Scientist: The target is an anti-sigma factor antagonist from Bacillales, and the site is a mostly helical surface with adjoining loops. Our binder is a nanobody, numbered sequentially rather than by an antibody scheme.

Target: MFTFNIIRENEDNAVIYFLGDLDIEVTEMMEDEIFPSLQSFKTIDINLSNVPFVDSTGIGLLINLIETLKKDEVVITISDVAPQVKDIFEIIQLPDILGHETFK

Starting binder: QLQLVESGGGLVQPGGSLRLSCEASGFTDDDDLFAWYRQAPGKQRELVAFIWGTYLKIYADSVKGRFTISRDNAKNTVYLQMNSLRPEDTAIYYCAKLQNTPTQGIAIYWGKGTPVTVSS

Backbone model:
């Protein structure tokens, strides 16, 4: 079962840990819980170390979250991407479109 | 069998516009992540834009404000509207479909490409 955990580093900065497969089952949680929980921060790091699998829906959900927060001028980074997920991101050239600075 | 057929490329002057089309056939899933890539002579293929469904649209910095990706689900067609074209936009443009696989993650299916030349 997919879940998340937010670690507040200070009033403006947080790390959110995603845990589980990032796929269509995450859609409601992304809209109803994750995005609302992240709106108050100025800097957010998305840690993917516990995300072993993504599909095309999961990638769409991730892109949508990042771009929506960027419109609110939030600084977003992605960290600790698992090797099999990193391979997918590289094949589709996700860093080229989100910005290489987004990926730590 | 999934098939991607690009059209709309050609020769155009700097500042001009072109609209690329990608007709897709053989859709079998609800995950509709499409992209446009391009490859200039002597360069690696680079991502230009993603579209998921008909509404989530993401662009490379080099084309933001000039290019628009869109999709007509009824026609199974993805478009790339290219405005304010520059010589550095010269490339072969490829449509791509990112298809889920149960055991391999995501596979990319490529079109054959449509050439775009921007020259005075």
């Amino acid at each position: 079962m997919f879940t998340f955990n937010i670690i507040r580093e200070n009033e403006d900065n947080a790390v959110i840990y995603f845990l589980g497969d990032l796929d269509i089952e995450v859609t409601e949680m992304m809209e109803d819980e994750i995005f609302p929980s992240l709106q108050s921060f100025k800097t957010i790091d998305i840690n993917l170390s516990n995300v072993p699998f993504v599909d095309s829906t999961g990638i769409g959900l991730l892109i949508n979250l990042i771009e929506t927060l960027k419109k609110d001028e939030v600084v977003i980074t992605i960290s600790d991407v698992a090797p099999q997920v990193k391979d997918i991101f590289e094949i589709i050239q996700l860093p080229d479109i989100l910005g290489h600075e987004t990926f730590k | 069998q999934l098939q991607l057929v690009e059209s709309g490329g050609g020769l155009v002057q700097p500042g001009g516009s072109l609209r690329l089309s990608c007709e897709a056939s053989g859709f079998t899933d609800d995950d509709d992540l499409f992209a446009w890539y391009r490859q200039a002579p002597g360069k690696q293929r680079e991502l230009v834009a993603f579209i998921w469904g008909t509404y989530l649209k993401i662009y490379a910095d080099s084309v933001k404000g000039r290019f628009t990706i869109s999709r007509d689900n009824a026609k199974n067609t993805v478009y790339l509207q290219m405005n304010s074209l520059r010589p550095e936009d010269t490339a072969i443009y490829y449509c791509a479909k990112l298809q889920n696989t149960p055991t391999q993650g995501i596979a990319i299916y490529w079109g054959k490409g449509t050439p775009v030349t921007v020259s005075s």

Colleague: Every structure and binding effect here is computed, not measured. Each trial is compared with the reference, the best design so far.

Scientist: Binder Leu33, in CDR1, rests against target Ser56 and Ile59. What does Leu33Pro do?

Colleague: It is predicted to weaken binding, and no reliable pose emerges. Proline may give up that packing and constrain the backbone.

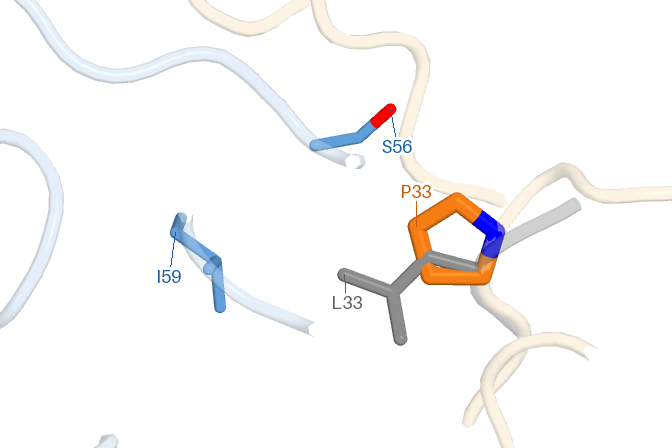
Leu33Pro overlaid on the earlier pose, with the old side chain gray, the new one orange, and target Ser56 and Ile59 blue. Here and below, any dashes link polar atoms that lie close in one sampled model; some don't hold up in repeat predictions, and the text doesn't count them.

Scientist: What about Tyr59Phe with Gly105Leu? The CDR2 tyrosine grazes target Ile97, and the CDR3 glycine grazes target Phe53, Val54 and Ile88.

Colleague: Predicted affinity is much lower. Leucine might crowd the loop, but without a dependable pose, neither substitution can be singled out.

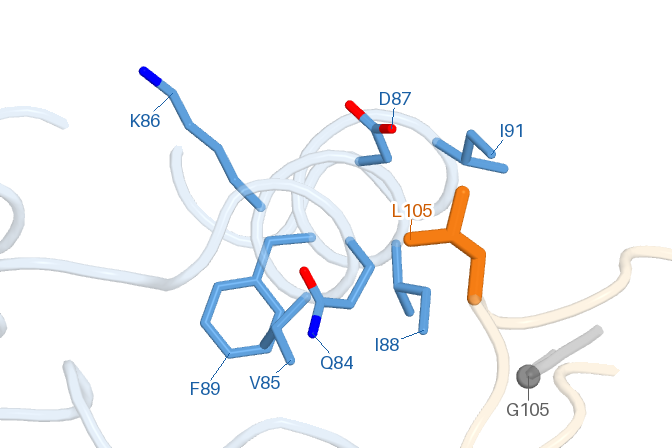
Gly105Leu overlaid on the earlier pose, near target Asp87, Ile88 and Ile91.

Scientist: Next come Phe50Met, Ile58Lys and Tyr59Met, all in CDR2. Phe50 contacts target Ile92 and Ile97, Ile58 meets target Ile63, Glu67 and Ile97, and Tyr59 skims that same Ile97.

Colleague: Predicted binding is about unchanged, so the reference stays. The methionines keep the old contacts, while Lys58 loses target Ile63 and forms a salt bridge with Glu67. Gain and loss may cancel.

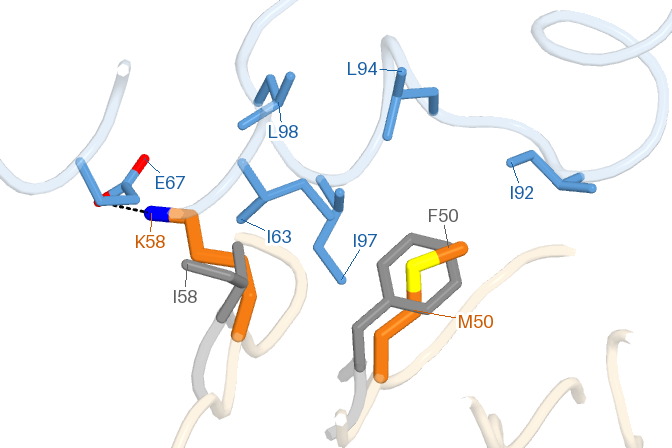
Ile58Lys and Phe50Met with target Ile63, Glu67, Ile92 and Ile97.

Scientist: Binder Asp31, in CDR1, hydrogen-bonds to target Ser56 and Thr57, but lies near the similarly charged Asp55. How does Asp31Leu fare?

Colleague: The modelled interaction gets weaker, with an uncertain pose. Leucine removes the charge repulsion, but a greasy side chain probably suits these polar neighbours poorly.

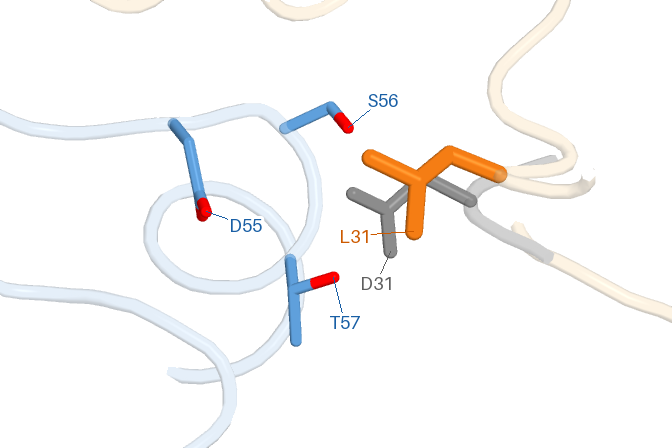
Asp31Leu with target Asp55, Ser56 and Thr57.

Scientist: And Asp31His, Leu98Tyr and Asn100Lys together? Asp31 has those hydrogen bonds. In CDR3, Leu98 touches target Ile92, while Asn100 sits against target Asp55 and hydrogen-bonds to Ser56.

Colleague: They are predicted to impair binding severely. No clear pose results, though disrupted hydrogen bonding around target Ser56 or crowding by the tyrosine could contribute.

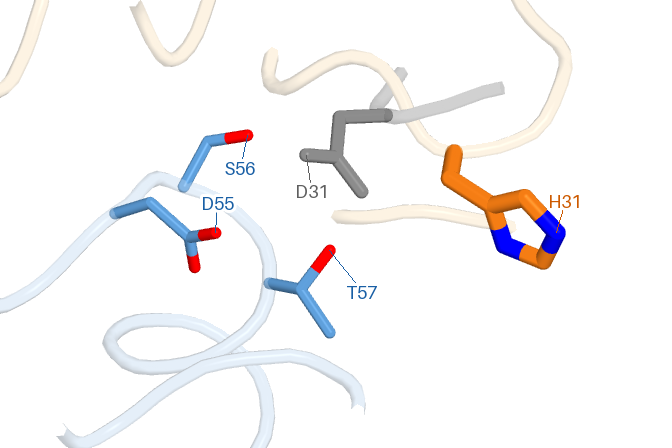
Asp31His overlaid on the earlier pose, beside target Asp55, Ser56 and Thr57.

Scientist: Take Asp31Tyr, Tyr59Lys and Ile108Trp. The first two positions face target Ser56 and Ile97 respectively, and Ile108, in CDR3, leans on target Ile91 and Ile92.

Colleague: This variant is predicted to bind far more weakly and cannot be placed reliably. The new aromatic rings may be too bulky, though their effects are not isolated.

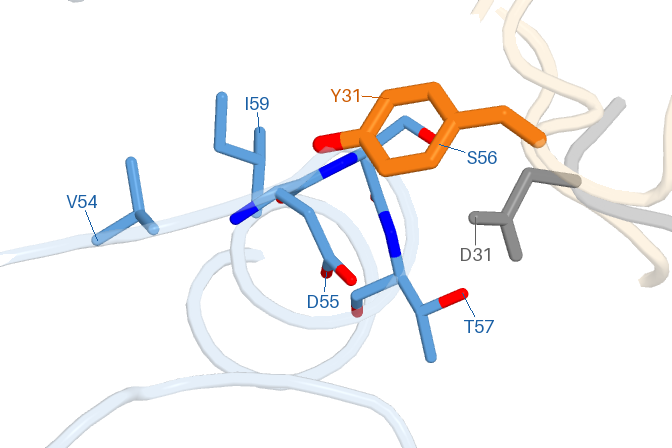
Asp31Tyr overlaid on the earlier pose, near target Asp55, Ser56 and Thr57.

Scientist: Binder Leu56, in CDR2, covers target Gly60, Ile63 and Asn64. What happens with Leu56Gln?

Colleague: Predicted affinity is lower. The new contacts are uncertain, but a polar amide plausibly covers this stretch of helix less well than leucine.

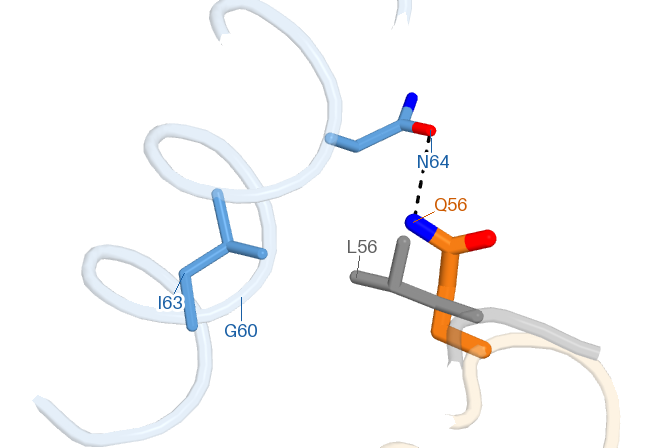
Leu56Gln with target Gly60, Ile63 and Asn64.

Scientist: How about Phe50Arg, Thr101Leu and Gly105Leu? Phe50 lies on target Ile92 and Ile97, while the other two brush target Phe53.

Colleague: The modelled interaction gets much weaker, leaving no trustworthy pose. Burying a charge among isoleucines could be costly, but Gly105Leu also appears in an earlier losing combination.

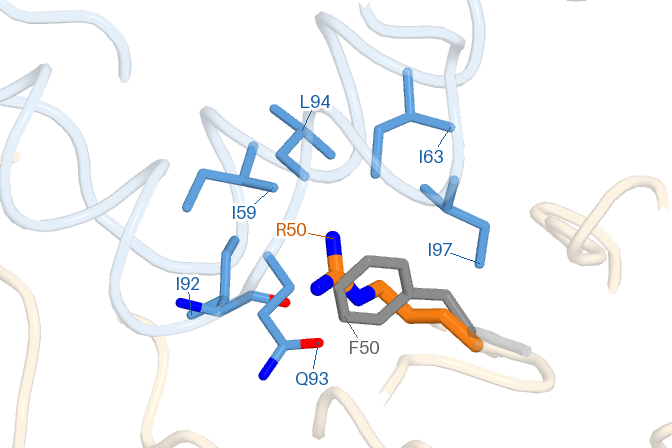
Phe50Arg overlaid on the earlier pose, among target Ile59, Ile63, Ile92 and Ile97.

Scientist: Then Asp31Thr with Phe50Val, replacing the hydrogen-bond partner of target Ser56 and Thr57 and the ring against target Ile92 and Ile97?

Colleague: That pair is predicted to weaken binding greatly. Valine may be too short to reach where phenylalanine and methionine do, but the pose is unresolved and threonine may contribute.

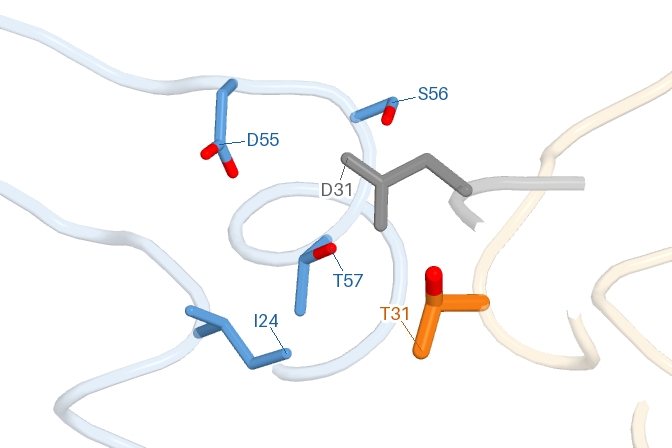
Asp31Thr with target Ile24, Asp55, Ser56 and Thr57.

Scientist: Consider Ile58Leu, Gln104Gly and Ile106Leu. Ile58 meets target Ile63, Glu67 and Ile97. In CDR3, Gln104 has no lasting contact, and Ile106 touches target Asp55, Ser56, Ile59 and Ile88.

Colleague: Predicted affinity is higher, and this becomes the reference. Leu58 keeps the same partners, Gly104 grazes target Phe53, and Leu106 loses target Ile59. Binder Trp52 gains target Thr57. Different branching and a more flexible loop may together ease the fit.

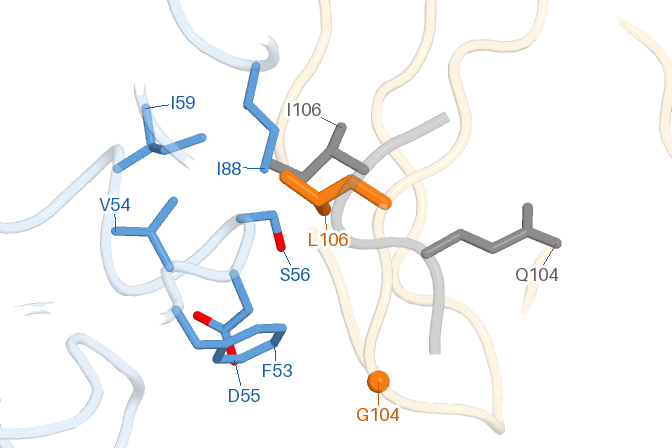
Ile106Leu and Gln104Gly with target Phe53, Asp55, Ser56 and Ile88.

Scientist: Binder Trp52 now rests on target Thr57 and Gly60, and binder Leu106 on target Asp55, Ser56 and Ile88. What of Trp52Asn with Leu106Asn?

Colleague: The design is predicted to bind much more weakly, with no settled pose. Small polar side chains probably cannot replace the lost hydrophobic surface.

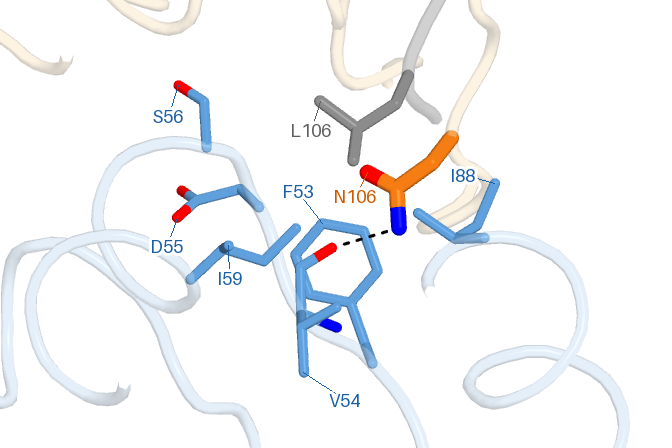
Leu106Asn with target Asp55, Ser56 and Ile88.

Scientist: In this reference, binder Ile108 only skims target Ile91 and Ile92. Does Ile108Leu change anything?

Colleague: It is predicted to strengthen binding and is carried forward. Leu108 nestles against both isoleucines, suggesting that branching farther from the backbone fits better. Elsewhere, binder Trp52 gains target Leu61, while binder Leu56 and Asn100 lose packing against target Gly60 and Asp55 respectively.

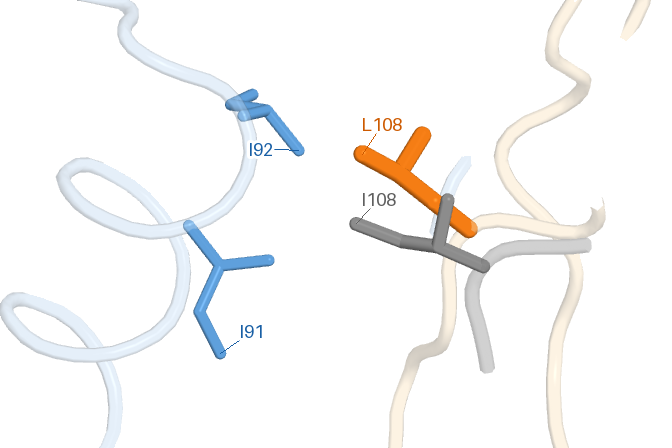
Ile108Leu with target Ile91 and Ile92.

Scientist: And Leu58Phe, where the leucine contacts target Ile63, Glu67 and Ile97?

Colleague: Predicted affinity is far lower, and the placement is unreliable. Since isoleucine, leucine and lysine can all be accommodated here, the broad, rigid ring is the likely problem.

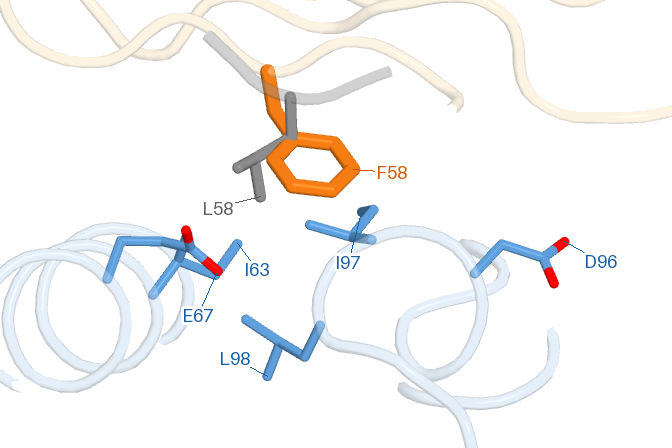
Leu58Phe with target Ile63, Glu67 and Ile97.

Scientist: Next are Phe50Tyr, Leu106Asn and Leu108Ile. Phe50 now touches target Ile63 and Ile97, Leu106 spans target Val54 to Ser56 plus Ile88, and Leu108 meets target Ile91 and Ile92.

Colleague: The modelled interaction gets much weaker, and the pose changes. Tyr50 and Asn106 hydrogen-bond to the target backbone at Ile92 and Gln84 respectively, while Ile108 merely grazes target Ile91. The new bonds apparently do not repay the lost packing.

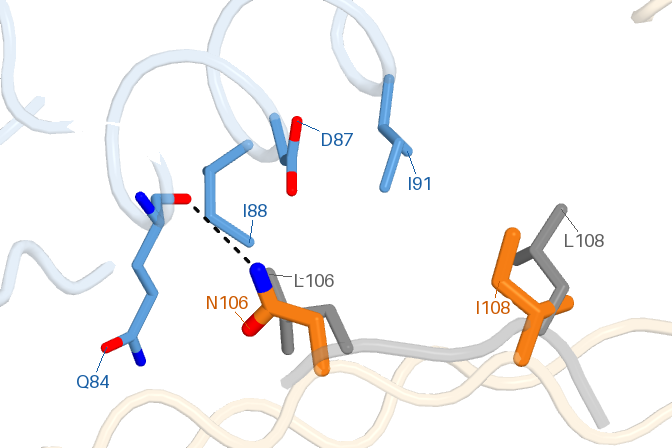
Leu106Asn and Leu108Ile near target Gln84, Ile88 and Ile91, with the old binder overlaid on the new pose.

Scientist: Binder Gly105 now has no persistent target contact. What does Gly105Arg do?

Colleague: Predicted affinity stays about level, and the reference stands. Arginine finds no stable partner either, which may explain why it is tolerated, although binder Asn100 loses its hydrogen bond to the target's Ser56 backbone.

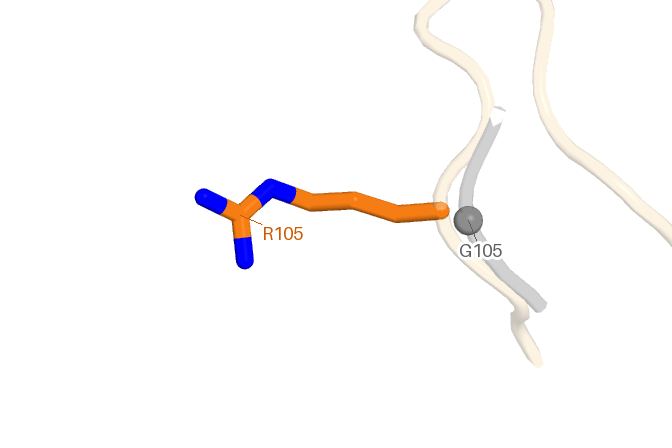
Gly105Arg, with no target residue close enough to draw.

Scientist: What about Asp30Ser, Leu58Ile and Gly105Ala? Only Leu58 has steady contacts, with target Ile63, Glu67 and Ile97.

Colleague: Together they are predicted to impair binding. Ile58 misses target Ile63, binder Leu47 and Trp52 lose packing against target Gln93 and Leu61, and binder Asn100 loses that backbone bond. This hints that leucine fits position 58 better, without isolating it.

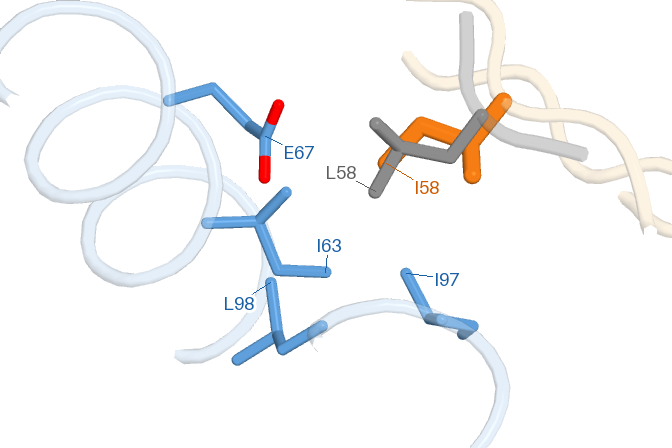
Leu58Ile with target Ile63, Glu67 and Ile97.

Scientist: Now Asn100Asp, Gly105Glu and Ala107Lys. Asn100 hydrogen-bonds to the target's Ser56 backbone, and the others make no consistent contact.

Colleague: This variant is predicted to bind more tightly and becomes the reference. Asp100 hydrogen-bonds to both backbone and side chain of target Ser56, perhaps outweighing repulsion from nearby Asp55. Glu105 and Lys107 have no lasting target contacts, but could contribute indirectly.

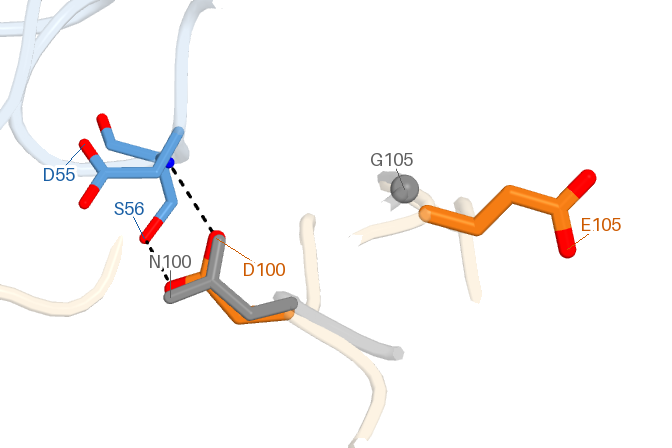
Asn100Asp and Gly105Glu with target Asp55 and Ser56.

Scientist: And Asp31Ser with Gly53Lys? Asp31 by now only brushes target Ile24 and Thr57, and Gly53, in CDR2, has no regular target partner.

Colleague: The pair is predicted to improve binding, and both substitutions are kept. Ser31 grazes target Thr57 and Lys53 makes no steady contact, so contacts do not explain the gain. A less negative binder might suit this acidic target.

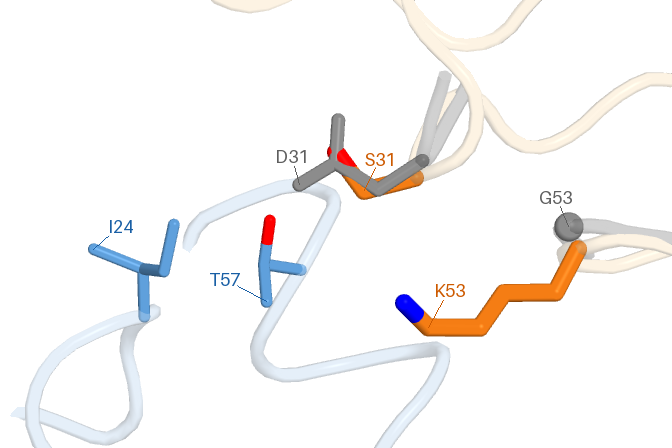
Asp31Ser and Gly53Lys with target Ile24 and Thr57.

Scientist: Which design is best overall?

Colleague: That last one, with predicted affinity far higher than at the start and a confidently modelled interface. It carries Asp31Ser, Gly53Lys, Ile58Leu, Asn100Asp, Gln104Gly, Gly105Glu, Ile106Leu, Ala107Lys and Ile108Leu.

Final binder: QLQLVESGGGLVQPGGSLRLSCEASGFTDDSDLFAWYRQAPGKQRELVAFIWKTYLKLYADSVKGRFTISRDNAKNTVYLQMNSLRPEDTAIYYCAKLQDTPTGELKLYWGKGTPVTVSS

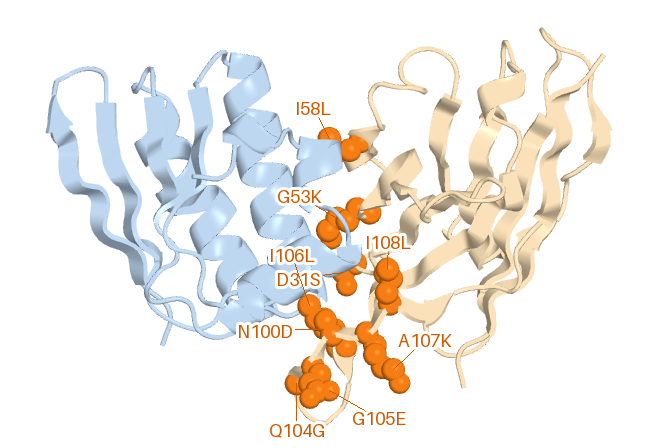
The final complex, with the target pale blue, the binder pale orange and side chains changed from the start as orange spheres.

Scientist: So what does this target want from a binder?

Colleague: The predictions favor well-fitted hydrophobic side chains against its helices. Binder Leu56 and Leu58 cover target Ile63, Leu106 reaches target Ile88, and Leu108 meets target Ile91 and Ile92. Only Ile108Leu shows a predicted gain on its own. Binder Leu33, Phe50, Trp52 and Leu98 complete the packing.

Polar contacts anchor the edges. Binder Asp100 hydrogen-bonds to target Ser56, while framework Tyr37, Arg45 and Leu47, never varied here, bond to target Ile92 or Gln93. At binder position 31, small, polar serine appears suitable, and position 105 tolerates either charge in the later designs.

The predictions argue against proline at binder position 33, leucine at 31, glutamine at 56 and phenylalanine at 58. Less certainly, since the evidence comes from combinations, they disfavor asparagine at 52 or 106, tryptophan at 108, and arginine, valine or tyrosine at 50.